Interviewer: What is the target, and where does the binder sit?

Designer: It is the sulfur carrier subunit of molybdopterin synthase from unclassified Gammaproteobacteria. A 93-residue minibinder lies against its strands, nearby loops and C-terminal tail. All structures and outcomes here are predicted, not measured.

Interviewer: The target sequence is MIKLVFFASLREELGCGSLEIEFNQPLRLSALIKQLEKKKGNHWGKVLASESVKIAINKEIVVNDELLSDGCEVAFLPPVTGG

The starting binder is DNFSGLSYEEKLKIVNSPNAKEIFKKYIESFEDNDKAAMAFRSFFASLIKRDPEKLRKLIEIIKEIIKELPPKYEETIDFLEILVNMFSKELQ

This is the structural model for those sequences.
């Protein structure tokens, strides 16, 4: 299982704070986002693929299209506003 | 109120206070059912890394201590704060 977490305005925008998905094979972040778009709709794909959204794997921010491990947590952080 | 309404200088004054931990903990607990406290700290961390990295080091240690003391009902806030701590600790290297 991979645990997905959506913080703050992302939680409100998606209507979802967390979600678990099965880990059947090695999966990259980009492929994960495509699966979510396919299952949840285009809105999810656009929100999560935005350059202003930061992604953390196991509480560490990543900048590359990392390969996900079974049992990992993928957290999506909203953009910093204004301030 | 609240931490998000304070200026950078007012927030910095809290970091320099001997009771900084208690003040920040109370702020976090006042918003226990959402991530707004963590987002306010993220904005402050972003300012501090540029303007006063040593104060950011101090703030990070204060937040780490607060995380240890927060009840389990703040699990999502704790998770967010841990991510912020890890992110900015790397930037301080």
């Amino acid at each position: 299982m991979i645990k997905l977490v959506f913080f703050a305005s992302l939680r409100e925008e998606l209507g979802c704070g967390s979600l678990e998905i099965e880990f059947n094979q090695p999966l990259r972040l980009s492929a994960l986002i495509k699966q979510l778009e396919k299952k949840k709709g285009n809105h999810w794909g656009k929100v999560l693929a935005s350059e202003s959204v930061k992604i953390a794997i196991n509480k560490e921010i990543v900048v590359n299209d990392e390969l996900l491990s079974d049992g990992c947590e993928v957290a999506f952080l909203p953009p910093v506003t204004g301030g | 109120d609240n931490f998000s309404g304070l200026s950078y200088e007012e927030k910095l004054k809290i970091v320099n206070s001997p009771n900084a931990k208690e003040i920040f903990k109370k702020y976090i607990e006042s918003f226990e059912d959402n991530d707004k406290a963590a987002m306010a700290f993220r904005s402050f961390f972003a300012s501090l890394i540029k303007r006063d990295p040593e104060k950011l080091r101090k703030l990070i240690e204060i937040i780490k201590e607060i995380i240890k003391e927060l009840p389990p009902k703040y699990e999502e806030t704790i998770d967010f704060l841990e991510i912020l701590v890890n992110m900015f600790s790397k930037e301080l290297q």

How do they meet?

Designer: Binder helix 3 touches target A8, R11, P78 and V80. Helix 5 covers target F7, A56, I61 and L77, with salt bridges around them. Each step modifies the best design so far, called the reference, and is compared with it.

Interviewer: Tell me whether the binder replacement N34→V affects binding.

Designer: It seems to: predicted binding weakens. This loop asparagine has no lasting target contact, yet valine leaves no reliable pose. The contacts don't explain it, and N34 stays.

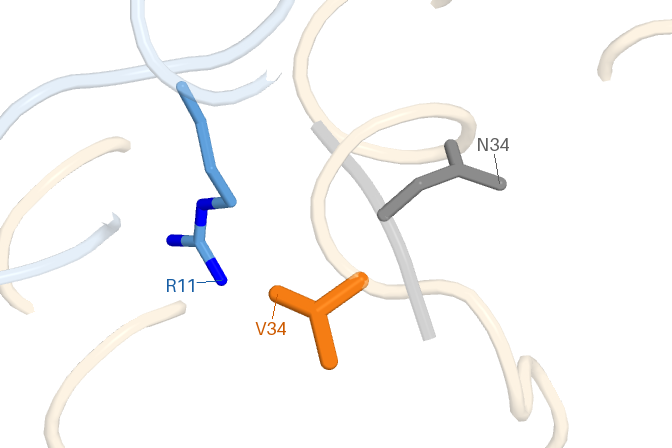
Binder N34→V near target R11, with the old side chain gray, the new one orange and the target blue. The close-ups each come from a single predicted structure, whose polar contacts are dashed; some don't hold up in repeat predictions, and the text doesn't count them.

Interviewer: Would you tag A38→Q better, worse or a tie?

Designer: Worse, by prediction. A38, in helix 3, makes no steady contact, and the variant cannot be placed confidently. Glutamine may fit poorly in these surroundings, so we keep alanine.

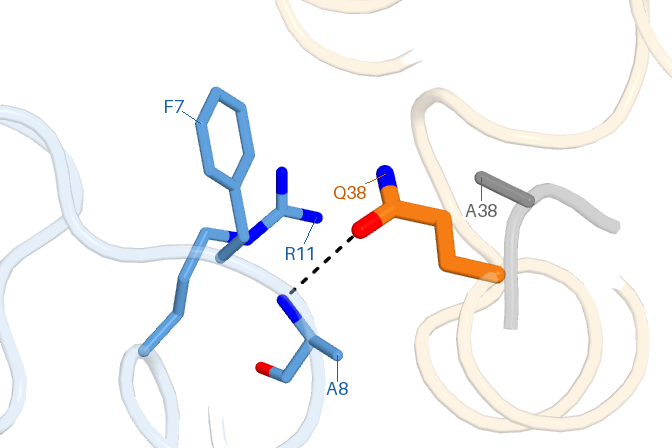
Binder A38→Q beside target F7, A8 and R11.

Interviewer: What's the likely effect of D35→L, M39→F, I83→F and N86→R together?

Designer: Likely a large loss in binding, so none is kept. In helix 3, D35 pairs with target R11 and M39 touches target A8 and P78. In helix 5, I83 fills the hydrophobic patch and N86 hydrogen-bonds to target K59's backbone. No dependable pose remains; added bulk or lost polar bonds could be responsible.

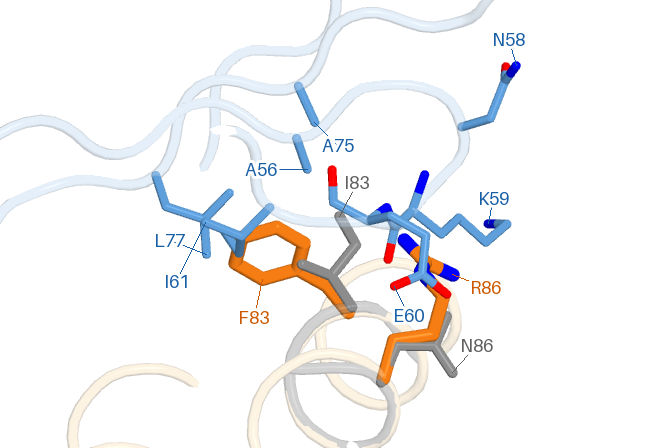
Binder I83→F and N86→R, laid onto the earlier pose, near target A56, K59, E60 and L77.

Interviewer: Should I worry about G5→N, D35→S, R42→Q and S43→N together?

Designer: No, they are predicted to enhance binding. In helix 3, S35 keeps the backbone bond to target A8 and trades the target R11 salt bridge for contact with target E12. Q42 retains the bond to target P78's backbone. Where S43 only grazed the tail, N43 hydrogen-bonds to target T81, plausibly through its longer reach. Loop position 5 stays out of contact. Credit can't be divided, and all four enter the reference.

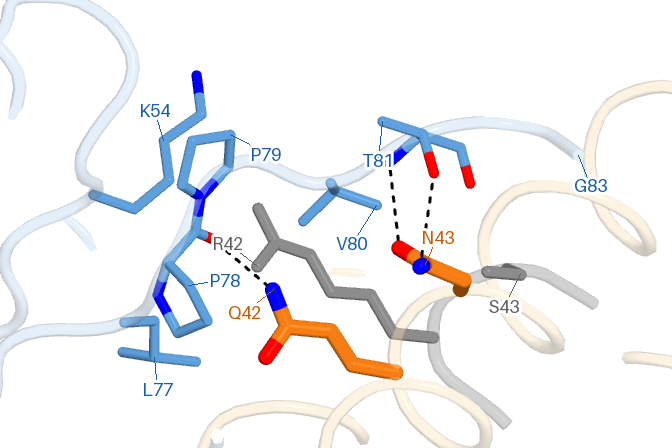
Binder R42→Q and S43→N along target P78, V80 and T81.

Interviewer: Predict which way M39→E, Q42→M, N43→S and D79→E shift affinity.

Designer: Neither way; affinity is likely unchanged. Binder E39 adds a hydrogen bond to target S9, and binder K36 pairs with target E12. But M42 and S43 lose the bonds to the tail, and E79, in helix 5, loses the salt bridge to target K59. Gains may offset losses. The reference stands.

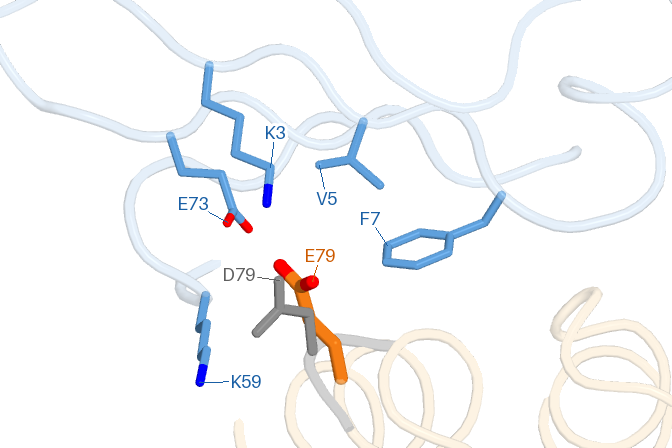
Binder D79→E near target F7, K59 and E73.

Interviewer: Does S35→F affect binding?

Designer: It seems to: predicted binding weakens sharply. Serine sits against target A8 and E12, whereas phenylalanine gives no trustworthy pose. A ring is probably too large here, so S35 stays.

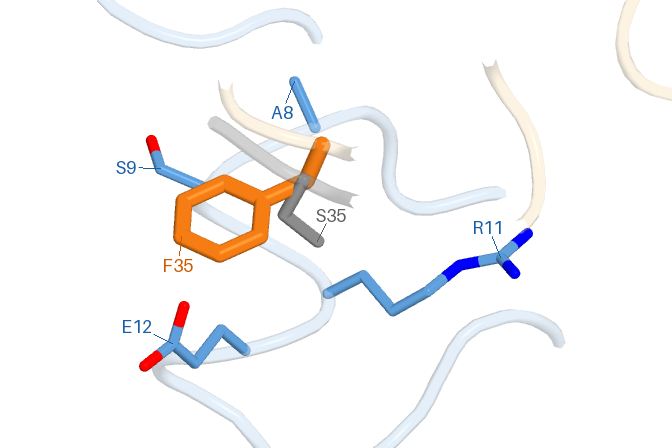
Binder S35→F beside target A8, R11 and E12.

Interviewer: Tag F88→L: better, worse or tie?

Designer: Far worse in the prediction, with no settled pose. F88 only brushes target V80, so direct contact explains little. It may support helix 5 within the binder's fold, and we retain it.

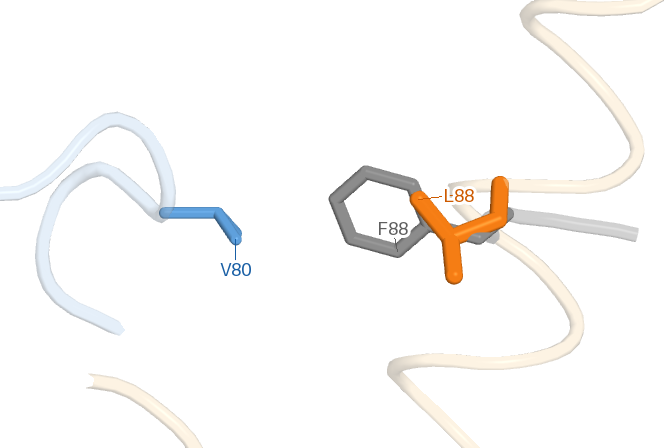
Binder F88→L near target V80.

Interviewer: What's the likely effect of E32→Q?

Designer: Likely no real change. This loop glutamate hardly reaches target R11, and glutamine holds no contact, so the charge seems dispensable. The reference keeps E32.

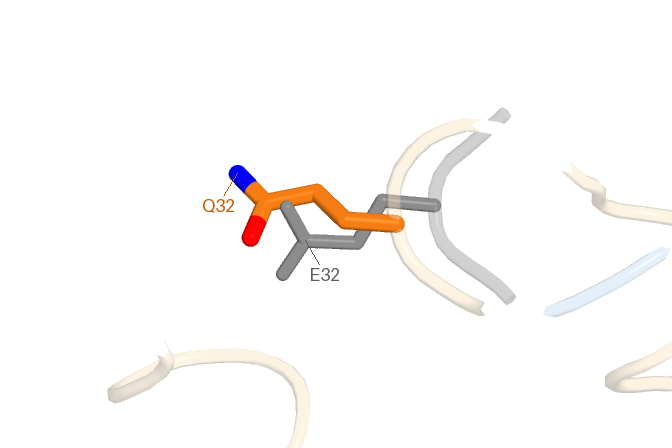
Binder E32→Q, with no target residue close enough to draw.

Interviewer: Should I worry about I83→Y?

Designer: Yes, binding is predicted to worsen greatly. Isoleucine nestles among target F7, A56, K59 and L77, while tyrosine yields no reliable placement. Its large, polar-tipped ring probably crowds that patch. I83 stays.

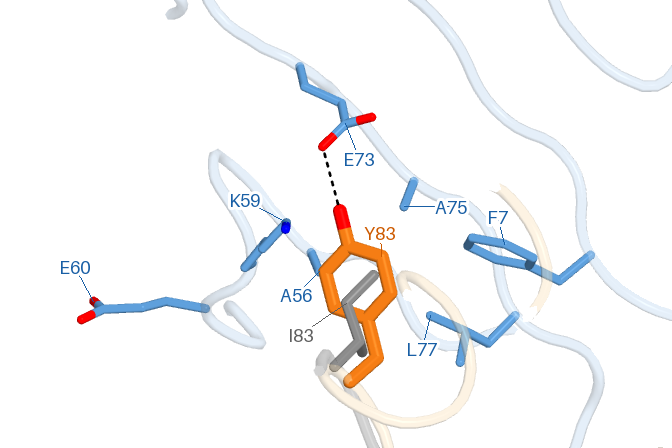
Binder I83→Y among target F7, A56, K59 and L77.

Interviewer: Which way does M39→V shift affinity?

Designer: Neither; predicted affinity is about the same. Methionine rests on target A8 and P78, which the shorter valine merely skims. That packing seems to matter little here, and M39 remains.

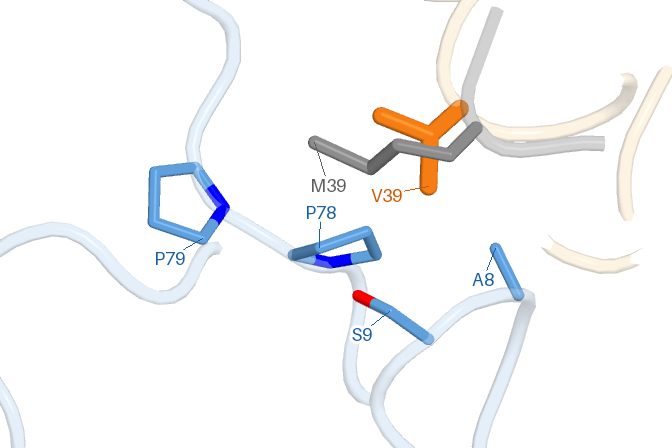
Binder M39→V near target A8, S9 and P78.

Interviewer: Tell me whether A38→Q with S47→T affects binding.

Designer: It seems to: predicted binding improves, and both are kept. A38 by now touches target A8, and glutamine adds a hydrogen bond to its backbone. Binder D33 also gains a salt bridge to target R11. Further along helix 3, T47 loses serine's faint contact with the tail. Since A38→Q alone hurt earlier, its value may depend on T47 or on the replacements adopted since.

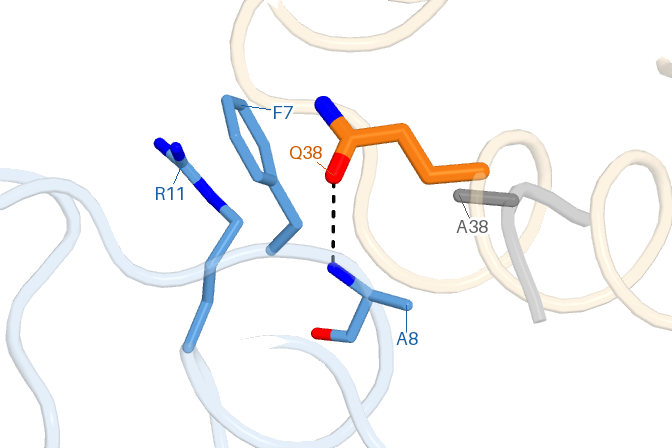
Binder A38→Q beside target F7, A8 and R11.

Interviewer: Is D79→S better, worse or a tie?

Designer: Better, as modelled. Aspartate pairs with target K59 but sits near the negative target E73. Serine still touches that lysine and hydrogen-bonds to the glutamate, while binder E76 gains a salt bridge to target K3. Relieving repulsion plausibly outweighs the lost pairing. S79 joins the reference.

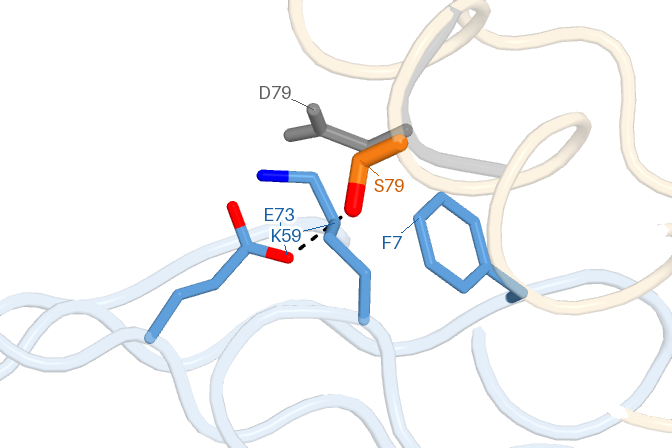
Binder D79→S near target F7, K59 and E73.

Interviewer: What's the likely effect of E76→D?

Designer: Likely no real change. In helix 5, glutamate reaches target K3, V5, R11 and S18; the shorter aspartate keeps only the salt bridge to target K3. The other contacts appear expendable, though E76 stays.

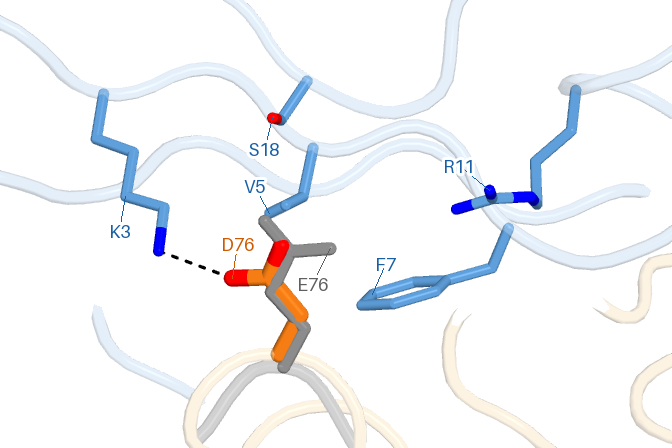
Binder E76→D near target K3, V5, R11 and S18.

Interviewer: Should I worry about Q42→Y?

Designer: No, predicted binding improves. Tyrosine keeps glutamine's bond to target P78's backbone and extends the packing to target L77 and V80. Although some helix 5 contacts with those residues disappear, a ring with a hydroxyl seems well suited to this nonpolar stretch with exposed backbone. Y42 is carried forward.

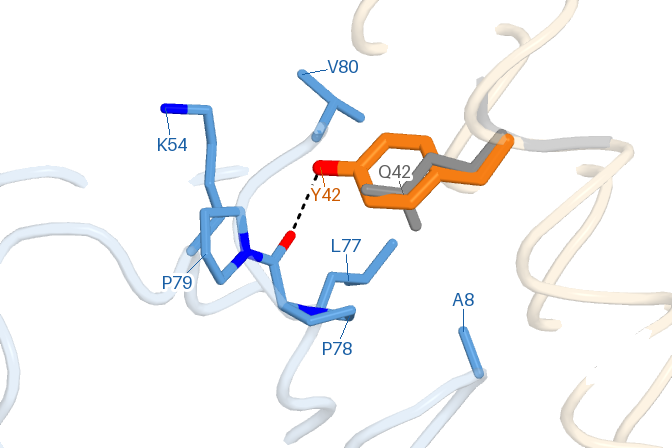
Binder Q42→Y beside target L77, P78 and V80.

Interviewer: Predict how S35→D, Q38→A, Y42→R and N43→S shift affinity.

Designer: Downward; predicted affinity drops steeply. These restore the starting residues. D35 pairs with target R11 but lies near the like charge of target E12. A38 and S43 lose backbone bonds to target A8 and T81, and R42 loses packing against target P78. Any could contribute, and none is kept.

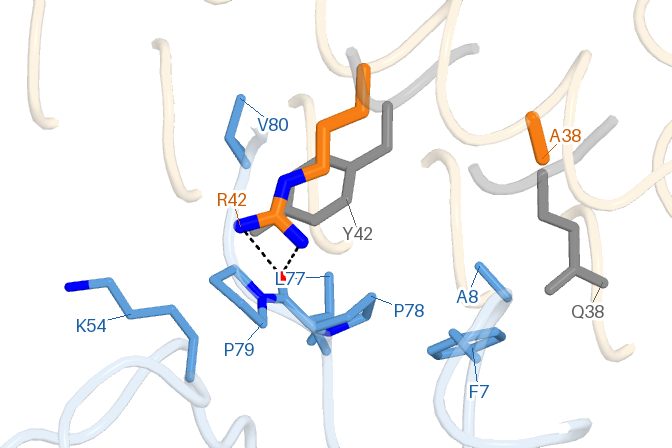
Binder Y42→R and Q38→A near target A8, L77, P78 and V80.

Interviewer: Does Y42→R alone affect binding?

Designer: It seems to: predicted binding weakens greatly. Arginine preserves the bond to target P78's backbone but loses tyrosine's packing across target L77, P78 and V80. That points to the ring's packing as the valuable part. Y42 stays.

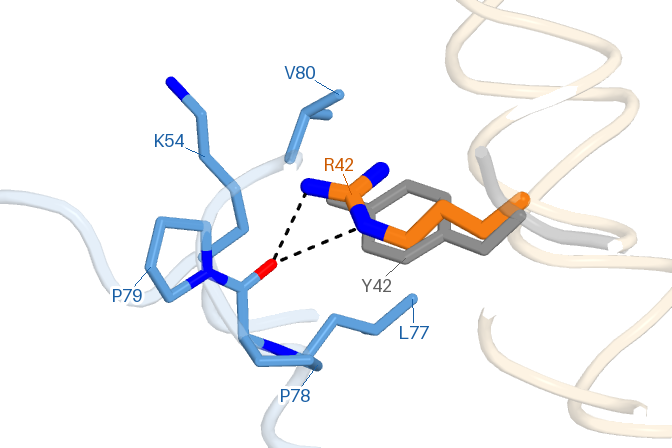
Binder Y42→R beside target L77, P78 and V80.

Interviewer: How would you tag E75→D with I83→Y?

Designer: Far worse, by prediction, so both are dropped. In helix 5, E75 pairs with target K3 and I83 contacts target A56, K59 and L77; the variant has no convincing pose. Tyrosine is the likelier cause, having been so damaging alone.

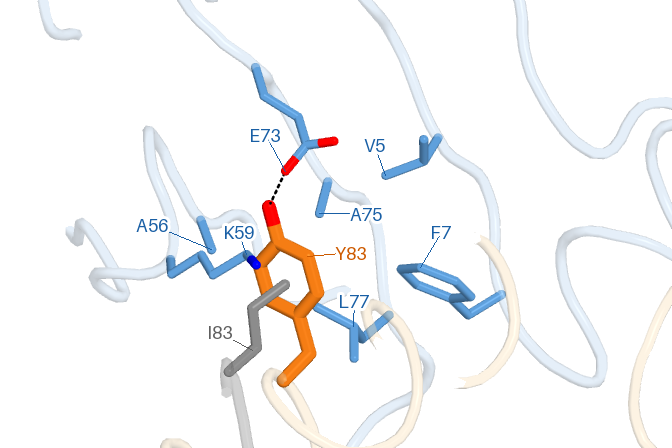
Binder I83→Y among target F7, A56, K59 and L77.

Interviewer: What's the likely effect of N43→S with S79→D?

Designer: Likely a loss in binding. S43 gives up the backbone bond to target T81. D79 regains the salt bridge to target K59 but again puts negative charge beside target E73. This fits the earlier step at binder position 79, though serine's share is unknown. Neither is kept.

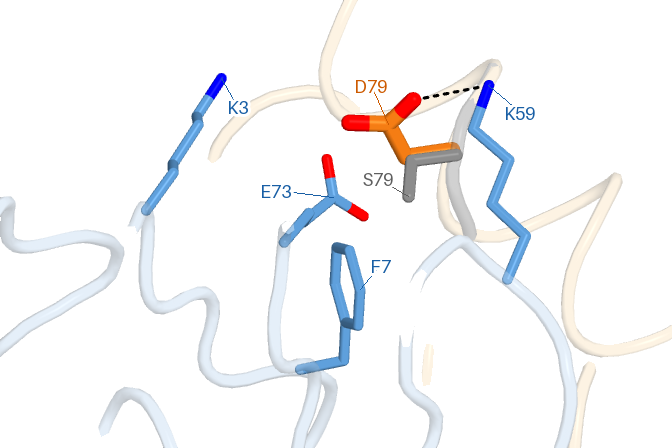
Binder S79→D near target K59 and E73.

Interviewer: Should I worry about M39→V with I83→V?

Designer: Yes, binding is predicted to worsen greatly, and the reference stands. V39 trades target P78 for target S9, while V83 touches the same residues as isoleucine, so contacts explain little. Because M39→V alone tied earlier, looser filling by V83, or the two shortenings combined, may be responsible.

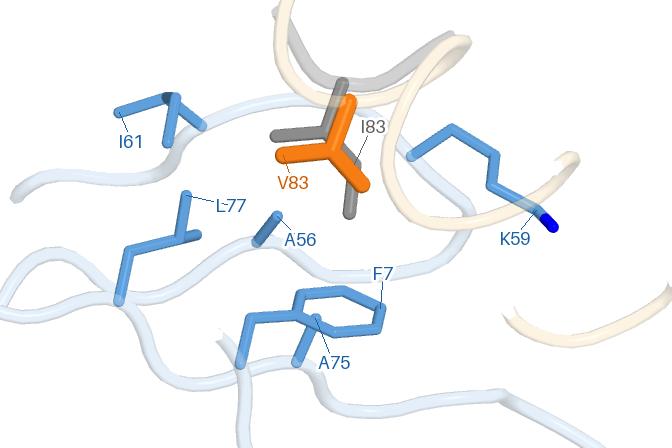
Binder I83→V among target A56, K59 and L77.

Interviewer: Which design is best overall?

Designer: The one carrying G5→N, D35→S, A38→Q, R42→Y, S43→N, S47→T and D79→S. It is predicted to bind far better than the start, with a confidently modelled interface.

Its sequence is DNFSNLSYEEKLKIVNSPNAKEIFKKYIESFEDNSKAQMAFYNFFATLIKRDPEKLRKLIEIIKEIIKELPPKYEETISFLEILVNMFSKELQ

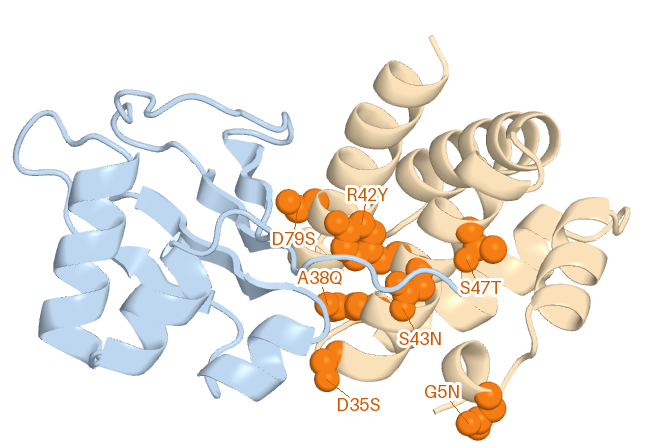
The final complex, with the target pale blue, the binder pale orange and side chains that differ from the start as orange spheres.

Interviewer: What does this target want from a binder?

Designer: The predictions favor a closely fitted hydrophobic center: binder I83 against target A56 and L77, binder F80 on target F7, and binder Y42 across target L77, P78 and V80. Beside target E73, they favor a small, neutral hydrogen-bonding residue at binder position 79.

They also favor polar side chains along helix 3, with S35, Q38 and N43 bonding to target E12 and the backbones of target A8 and T81, respectively, although these came only in combinations. At the rim, binder acids face target K3 and R11, and binder K90 faces target E60.

Binder positions 32, 39 and 76 tolerate some change. The predictions argue for keeping N34 and F88, and for avoiding bulk at 35, arginine at 42, aspartate at 79, and either enlarging or shortening I83.